# Recognition of a molluscan UspA domain by a helical minibinder

The surface that the binder covers on this UspA domain-containing protein from Mollusca has three parts: a long loop with aromatic and small polar residues, a helix that displays aliphatic side chains beside acidic ones, and the end of a strand with the loop that follows it. All structures and outcomes described here are computed predictions, unverified by measurement.

Target sequence: MARADASRVVALAIDESEHSDNAFHWYCDHIHKHGDYLLLIHIPESYDFTMASPAVVEQLLKELEERVDNLEKKYRDRLLNKRISGKFRTACGKPGEKIVSIAREEGATLIITGTRGLGKFRRTIMGSVSDYIVHHASVPVLVCRWKQKDDTKS

Starting binder, 66 residues: QGSAARERMYFRSFMEQLYEALIREIEEAEDEEEAEELMEMLEDFEENSEIMMRRLERRLKKEEEQ

Structure prediction before any mutation:
């Protein structure tokens, strides 16, 4: 199904984290509607190339592209397995700003983002990226929380 | 979006961010000596950026021809 024929365009922010895995599965299980077009958006981390040699910069760019390519392949396989139409978009810049702008450009009517875990020492109800999206998006935003199950004994 | 196009995008974006940061440092310099040092860094950055761009384009062009 081409995007132009979709009844709804849904933007999903992704990275390599388990939060993105959870958000994708939650979308598939609970949000997905027949005729959806899933816009997968990834904004890679910025690199500081100050004082880096040309060879180091070239290696870092290759490594970054390998990670982005792997992420794209992972989600392309997921879309195929779930029989969901969609595509992968990436850009550089501030993640919240880029996610909102790409979603608007592509005609998304819903943005889904996960909460970002920032390590053991940070408590996050909502990460800085999710916070930006909620405050600046002009469409509904779903923040998919990841519930920590490690505290539960079975 | 192809892999070569994405690498060019990463490079352009990161170089622009570094350039803007250097310009801001020069504008915020406390005295002429600091500003001159930062201007020398900007010149070095520009030379290195040209070298980096040529290396990147040479590799990407070769890969596109294969």
């Amino acid at each position: 199904m081409a995007r132009a024929d979709a009844s709804r365009v849904v933007a999903l922010a992704i990275d390599e984290s388990e939060h993105s895995d959870n958000a994708f599965h939650w979308y598939c299980d609970h949000i997905h509607k027949h005729g959806d077009y899933l816009l997968l958006i990834h904004i890679p981390e910025s690199y500081d190339f100050t004082m880096a040699s040309p060879a180091v910069v070239e290696q870092l760019l290759k490594e970054l592209e390998e990670r982005v390519d792997n992420l794209e392949k992972k989600y392309r396989d997921r879309l195929l397995n779930k029989r969901i139409s969609g595509k992968f978009r990436t850009a550089c810049g501030k993640p919240g700003e880029k996610i909102v702008s790409i979603a608007r450009e592509e005609g998304a009517t819903l943005i889904i983002t996960g909460t970002r875990g920032l390590g053991k020492f940070r408590r996050t109800i909502m990460g800085s990226v999710s916070d930006y999206i909620v405050h600046h998006a002009s469409v509904p935003v779903l923040v998919c929380r990841w519930k920590q199950k490690d505290d539960t004994k079975s | 979006q192809g892999s070569a196009a994405r690498e060019r995008m990463y490079f352009r974006s990161f170089m622009e961010q570094l350039y803007e940061a250097l310009i801001r440092e020069i504008e915020e310099a406390e005295d002429e000596e600091e500003a001159e040092e930062l201007m020398e860094m900007l010149e070095d950055f520009e030379e290195n950026s040209e070298i980096m761009m040529r290396r990147l384009e040479r590799r990407l062009k070769k890969e596109e021809e294969q």

The binder's first helix touches all three parts, including target Phe49 in the long loop, Leu61 and Glu65 in the helix, and Cys92 just past the strand. Its second helix meets the target helix between Pro54 and Lys62. Each step is made on, and compared with, the best design so far, called the baseline.

## Step 1. Q1N, R6Y, E7N and Q17S

Binder Arg6 forms salt bridges with target Glu65, Asp69 and Glu72, and binder Glu7 rests against that same Glu65. Binder Gln1 and Gln17 only graze target Thr90 and Ser46, respectively.

Here the four substitutions are predicted to lower binding sharply, and the baseline stands. The variant has no reliable placement on the target. Removing the positive charge that faces the acidic patch is a plausible cause, although its effect cannot be separated from the others.

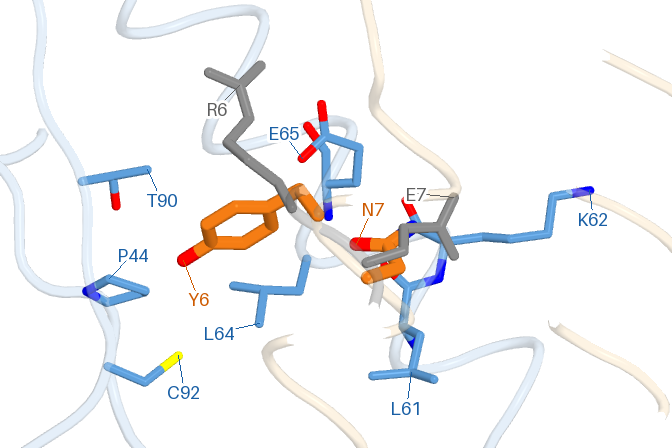
R6Y and E7N overlaid on the baseline pose near target Leu61, Glu65 and Thr90, with old side chains gray, new ones orange and target residues blue. The close-ups each come from a single predicted structure, whose polar contacts are dashed; the text goes by what most predictions agree on, which may be fewer bonds.

## Step 2. Y10F

Tyr10, in the binder's first helix, lies against target Leu61, Leu64, Glu65 and Cys92 and forms a hydrogen bond with Glu65. Phenylalanine removes its hydroxyl.

The variant's modelled affinity is lower than the baseline's, and it is set aside. The ring gains target Pro44 and Val68 but loses Leu61 and the hydrogen bond. Other contacts also lapse, including the bridge from binder Arg6 to target Asp69. In this sequence, the losses seem to outweigh the new packing.

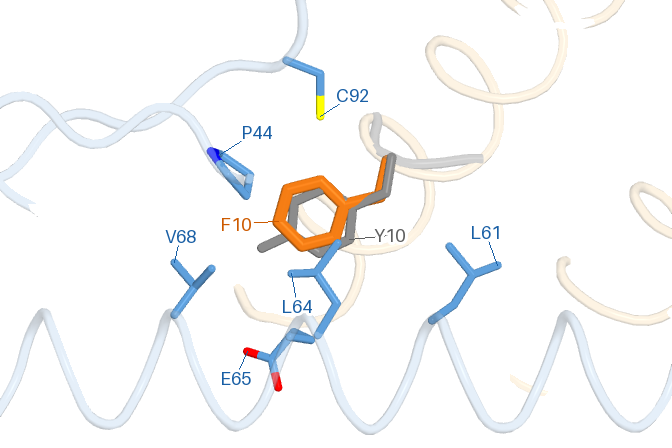
Y10F among target Pro44, Leu61, Leu64, Glu65, Val68 and Cys92.

## Step 3. F14L

A helical turn further on, binder Phe14 spans the target's loop and helix, touching Ser46, Tyr47, Phe49, Leu61 and Leu64.

With the change to leucine, the binder's predicted hold is far looser, so Phe14 stays. No dependable pose emerges. Leucine is also hydrophobic, which suggests that the site needs the reach or flat face of the ring.

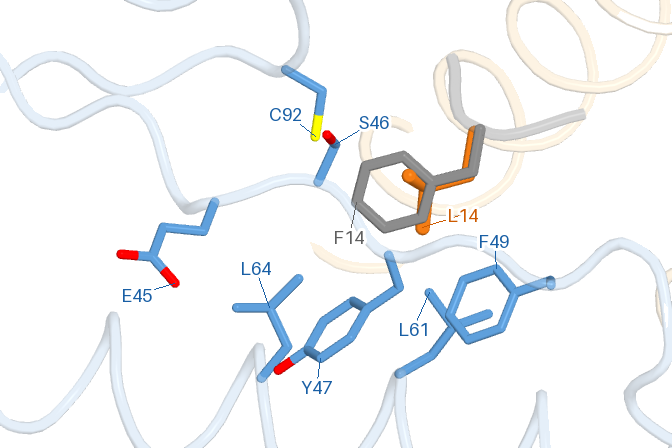
F14L with target Ser46, Tyr47, Phe49, Leu61 and Leu64.

## Step 4. M9F

Binder Met9 lies along target Thr90, Ala91 and Cys92, at the end of the strand. The substitution exchanges a flexible chain for a rigid ring.

Computed affinity shows a large decline from the baseline, which is retained. The variant cannot be placed with confidence, so no contacts explain the result. The ring may be hard to accommodate in the way this particular baseline sits on the target.

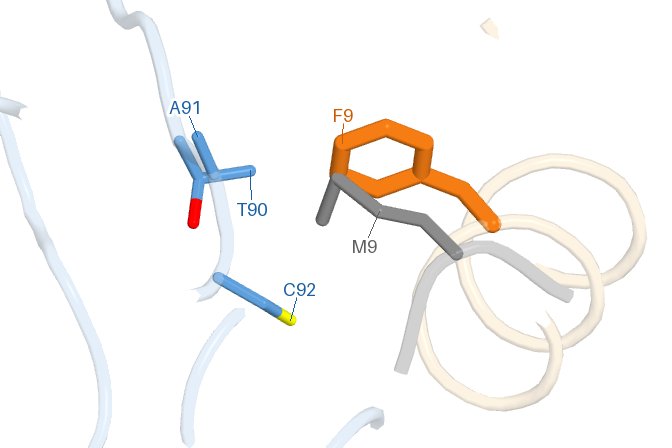
M9F beside target Thr90, Ala91 and Cys92.

## Step 5. S3D, F11M, F14Y and M52K

Binder Ser3 forms a hydrogen bond with target Glu65. Binder Phe11 covers target Val57 and Leu61, binder Phe14 spans loop and helix, and binder Met52 touches target Pro54 and Val57.

Here the set greatly lowers predicted binding and is dropped. Its pose is uncertain. An acid beside target Glu65, a charge on a nonpolar patch and the alteration of two packed rings could each contribute.

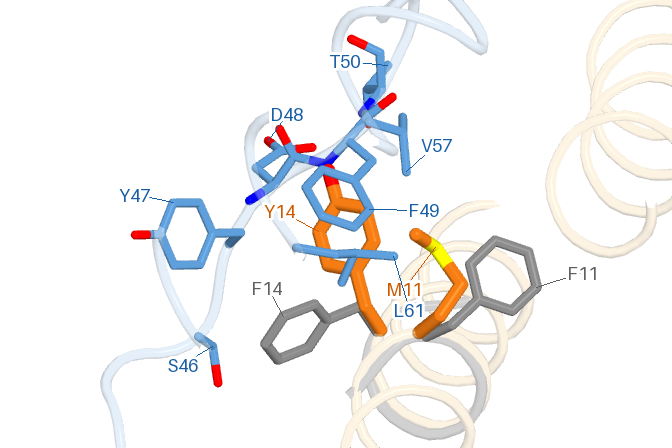
F14Y and F11M superposed on the baseline pose, with target Tyr47, Phe49, Val57 and Leu61.

## Step 6. E7L, L18M, I51V and R55F

In the binder's first helix, Glu7 touches target Glu65 and Leu18 touches target Phe49. In its second, Ile51 meets target Pro54, while Arg55 lies on target Ala55 and pairs with target Glu58.

The variant's affinity is expected to be much lower than the baseline's, and nothing is carried forward. No trustworthy arrangement is found. Phenylalanine cannot keep the salt bridge, but the other three substitutions may share the blame.

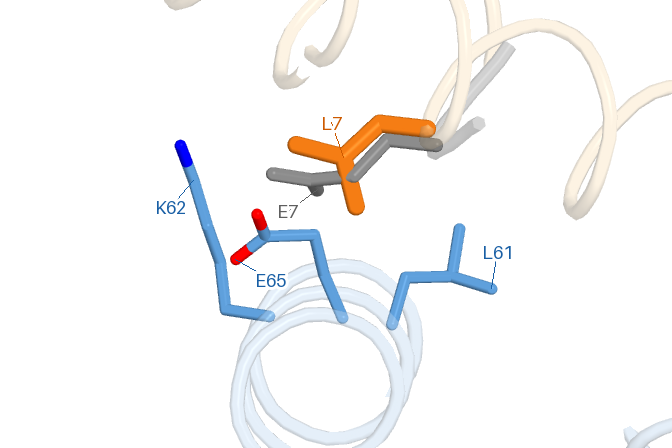
E7L near target Leu61, Lys62 and Glu65.

## Step 7. M9V, Y10R, Q17R and M52W

Binder Met9 and Tyr10 both contact target Cys92, and the tyrosine also lies against the target helix. Binder Gln17 brushes target Ser46, and binder Met52 covers target Pro54 and Val57.

The modelled effect on the binder's hold is a severe loosening, leaving the baseline in place. The new contacts cannot be assigned reliably. Arginine in the largely nonpolar site of binder Tyr10 is one suspect, and tryptophan's bulk is another.

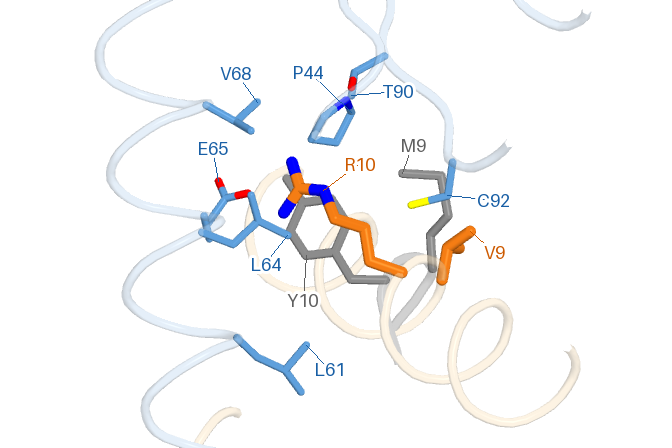
Y10R and M9V overlaid on the baseline pose, with target Leu64, Glu65, Thr90 and Cys92.

## Step 8. M9N, S13E, L18A and I51D

Binder Met9 and Ser13 sit against target Cys92, binder Leu18 against target Phe49, and binder Ile51 against target Pro54.

Predicted affinity declines steeply from the baseline, and the set is discarded. Binder Asn9 makes no lasting contact, and Ala18 touches target Thr50 instead of Phe49. Binder Glu13 and Asp51 keep the old partners, while binder Arg6 loses its bridge to target Asp69. Reduced hydrophobic packing and charges placed against nonpolar groups probably combine, though no single cause is isolated.

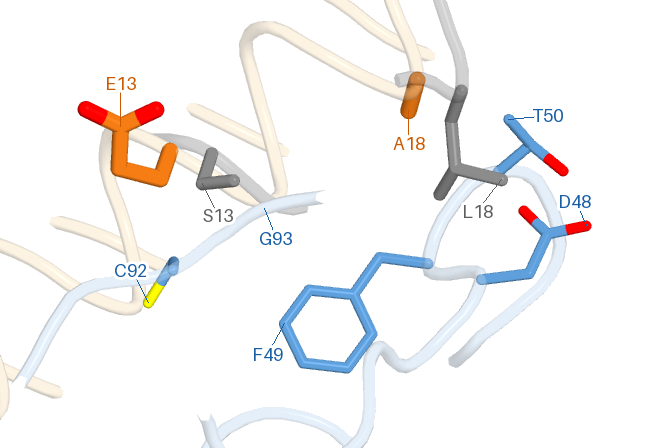
L18A and S13E with target Phe49, Thr50 and Cys92.

## Step 9. R6E, E7D, Q17N and L18M

Binder Arg6 pairs with the target's acidic patch, and binder Glu7 touches target Glu65. Along the long loop, binder Gln17 skims target Ser46 and binder Leu18 meets target Phe49.

Here the substitutions lower computed binding by a wide margin, and none is kept. No convincing pose results. R6E would point a carboxylate toward target Glu65, Asp69 and Glu72, making repulsion a reasonable but unisolated explanation.

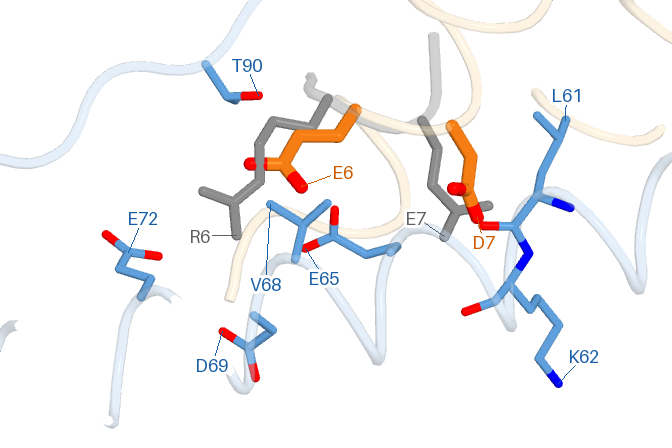
R6E and E7D superposed on the baseline pose near target Glu65, Asp69 and Glu72.

## Step 10. L18N

Binder Leu18 makes a nonpolar contact with target Phe49 in the long loop. Asparagine is similar in shape but ends in an amide.

The variant's predicted affinity is higher, and L18N enters the baseline. Asn18 forms hydrogen bonds with the backbone of target Tyr47 and Phe49 and lies against target Asp48 and Phe49. Binder Phe45 gains target Thr50, although binder Arg6 and Phe14 lose target Val68 and Leu61, respectively. Loops often leave backbone groups free for pairing, and the amide likely satisfies these as leucine cannot.

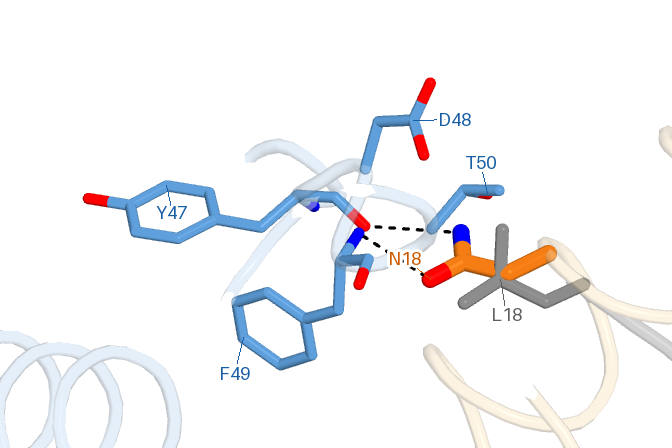
L18N beside target Tyr47, Asp48, Phe49 and Thr50.

## Step 11. E7M

Binder Glu7 rests against target Glu65, acid beside acid. Methionine offers similar length without charge.

The modelled hold is neither appreciably tighter nor looser, so Glu7 remains. Met7 spreads over target Leu61, Lys62 and Glu65. Meanwhile, binder Arg59 lies close to the like charge of target Lys62, and binder Arg55 loses target Pro54. These shifts may offset the added packing.

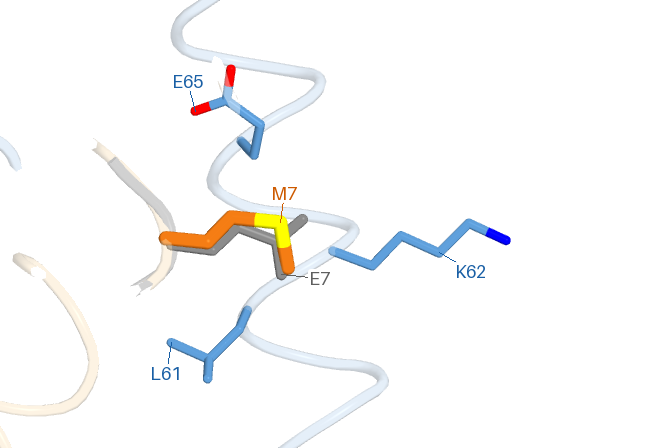
E7M with target Leu61, Lys62 and Glu65.

## Step 12. F11Y

Binder Phe11 covers Val57 and Leu61 on the target helix. Tyrosine adds a hydroxyl to the ring.

Computed affinity shows little departure from the baseline, which is unchanged. Tyr11 keeps both partners and reaches target Phe49. Binder Glu7 and Tyr10 gain packing, but binder Ser3, Arg6 and Tyr10 lose their polar bonds to target Glu65. The preserved ring seems to do the same job, with the other changes roughly cancelling.

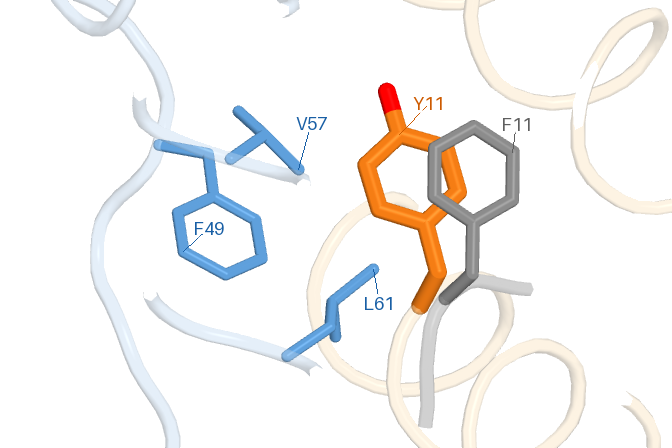
F11Y among target Phe49, Val57 and Leu61.

## Step 13. N18M

Binder Asn18 bonds to the backbone of target Tyr47 and Phe49. Methionine returns a nonpolar chain to this position.

Here N18M lowers predicted binding, and asparagine is retained. Met18 touches target Asp48, Phe49 and Thr50 but makes neither hydrogen bond, and binder Phe45 loses target Thr50. Both leucine and methionine thus fare worse than asparagine, suggesting that backbone recognition matters more here than nonpolar contact.

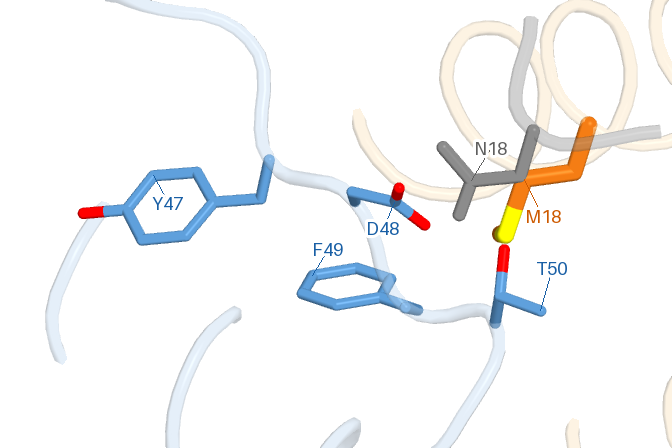
N18M along target Tyr47, Asp48, Phe49 and Thr50.

## Step 14. Y10F, M15A, Q17E and E33G

Binder Tyr10 forms a hydrogen bond with target Glu65, and binder Gln17 by now forms one with target Ser46. Binder Met15 touches target Phe49, whereas Glu33, in the binder's second helix, has no stable target contact.

The variant's modelled affinity is higher, and all four substitutions join L18N in the baseline. Phe10 gives up the hydrogen bond and nestles among target Pro44, Leu64, Glu65, Val68 and Cys92. Glu17 keeps the bond to target Ser46. Ala15 and Gly33 make no persistent contact, and binder Phe11 now reaches target Phe49, perhaps using room left by methionine.

Y10F alone is unfavorable in step 2, with the same partners for the ring. Either its new surroundings change its value or the other substitutions outweigh its cost, so the gain belongs to the group.

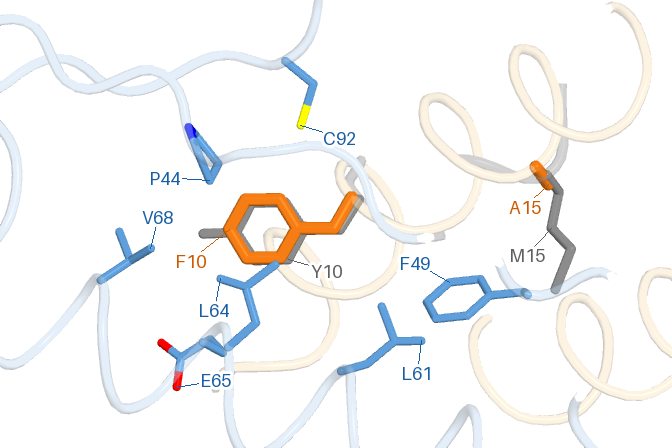
Y10F and M15A with target Pro44, Phe49, Leu64, Glu65 and Val68.

## Step 15. M9F

The substitution of step 4 returns in a baseline where binder Met9 touches only target Ala91.

The binder's predicted hold is about the same, and methionine stays. Phe9 contacts target Ala91 and Cys92, while binder Phe10 loses target Glu65. The contrast with step 4 suggests that tolerance for this ring depends on the rest of the interface, perhaps because methionine now contributes less.

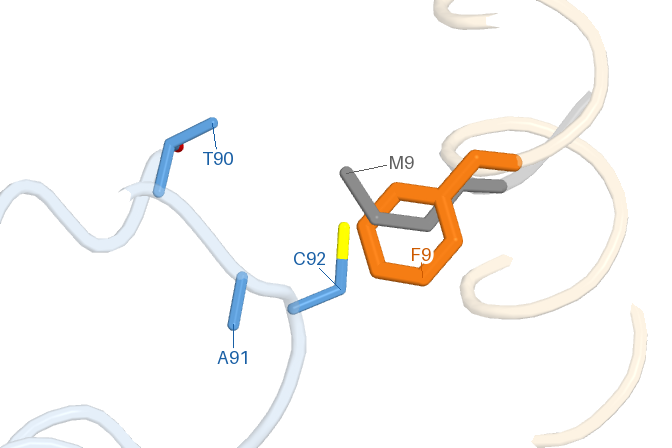
M9F near target Thr90, Ala91 and Cys92.

## Step 16. F45Q

Phe45, in the binder's second helix, lies against target Phe49 and Thr50. Glutamine replaces the ring with a flexible polar chain.

Expected affinity falls far below the baseline, so the ring is kept. Gln45 only grazes target Thr50, and binder Asn48 and Met52 lose target Pro54 and Glu58, respectively. The ring probably both covers the loop and helps seat the second helix.

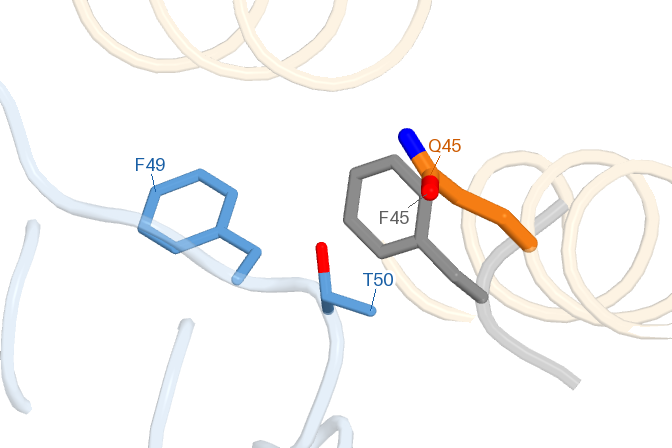
F45Q beside target Phe49 and Thr50.

## Step 17. F45S

Binder Phe45, with the same contacts to target Phe49 and Thr50, now becomes a small serine.

Here the substitution is predicted to lower binding greatly and is not adopted. The variant has no well-defined pose. Two polar replacements of different sizes have fared poorly, supporting a need for a large hydrophobic group.

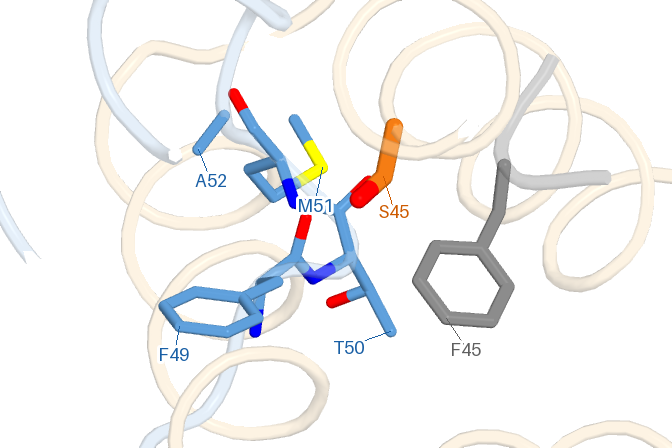
F45S overlaid on the baseline pose, with target Phe49, Thr50, Met51 and Ala52.

## Step 18. F11Q

Binder Phe11 now links target Phe49 in the loop with Val57 and Leu61 in the helix. The substitution puts an amide in its place.

The variant's computed affinity is far lower than the baseline's, and Phe11 is retained. Its position on the target is unresolved. Given the earlier tolerance of tyrosine, the likely problem is the loss of a broad ring against three hydrophobic partners.

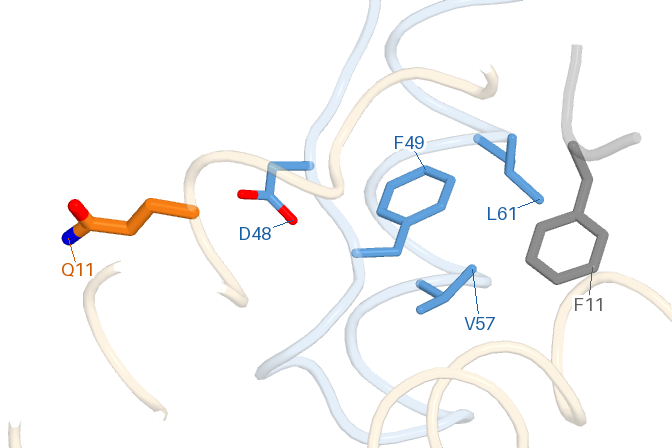
F11Q superposed on the baseline pose near target Phe49, Val57 and Leu61.

## Step 19. E7K

Binder Glu7 lies against target Leu61 and Glu65. Lysine reverses its charge.

The modelled hold becomes much looser, and the baseline stands. Lys7 touches the same residues without forming a salt bridge. Binder Arg6 trades its bridge to target Glu65 for one to Asp69, binder Ser3 gains a hydrogen bond to target Glu65, and binder Ile51 leaves target Pro54. A positive charge near binder Arg6 and target Lys62 may disturb the local pairing, but these mixed changes do not readily explain so large a loss.

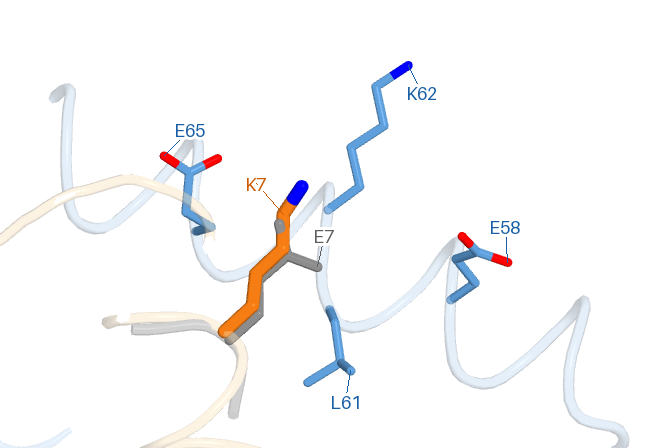
E7K with target Glu58, Leu61, Lys62 and Glu65.

## The resulting design

The best design is that of step 14, carrying Y10F, M15A, Q17E, L18N and E33G. It is predicted to bind far better than the starting design, and its interface is modelled with confidence.

Final sequence: QGSAARERMFFRSFAEENYEALIREIEEAEDEGEAEELMEMLEDFEENSEIMMRRLERRLKKEEEQ

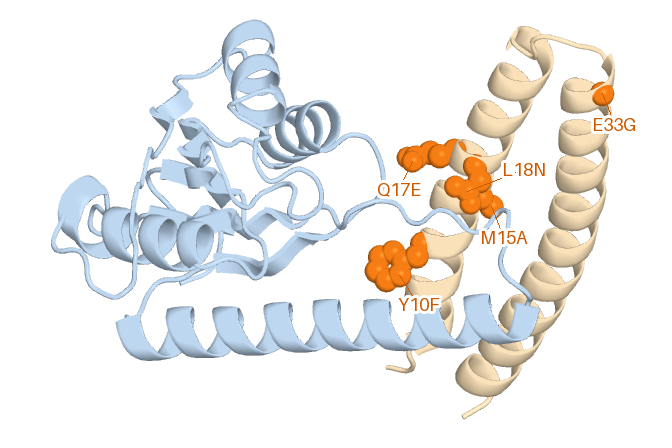
The whole final complex, with the target pale blue, the binder pale orange and the side chains that differ from the start as orange spheres.

## What this target asks of a binder

The predictions favor aromatic side chains around target Phe49, supplied by binder positions 11, 14 and 45. Tyrosine is tolerated at 11, whereas glutamine there, leucine at 14, and glutamine or serine at 45 each carry a large predicted cost. Beside these rings, binder position 18 favors asparagine, which can pair with the loop backbone, over leucine or methionine.

At the margins, the favored design keeps binder Arg6 against target Glu65 and Glu72, binder Arg55 against target Glu58, and nonpolar binder Ile51 and Met52 over target Pro54. These positions change only in groups, so their individual importance is less certain. Binder position 10 holds a ring near target Leu64 and Cys92, with phenylalanine favored only in combination, and tolerance for a ring at position 9 depends on context.

The predictions argue against stripping away the central rings, against lysine at binder position 7 despite the acid nearby, and, more tentatively, against placing acids at binder positions 3 and 6 or charges on the target's nonpolar patches.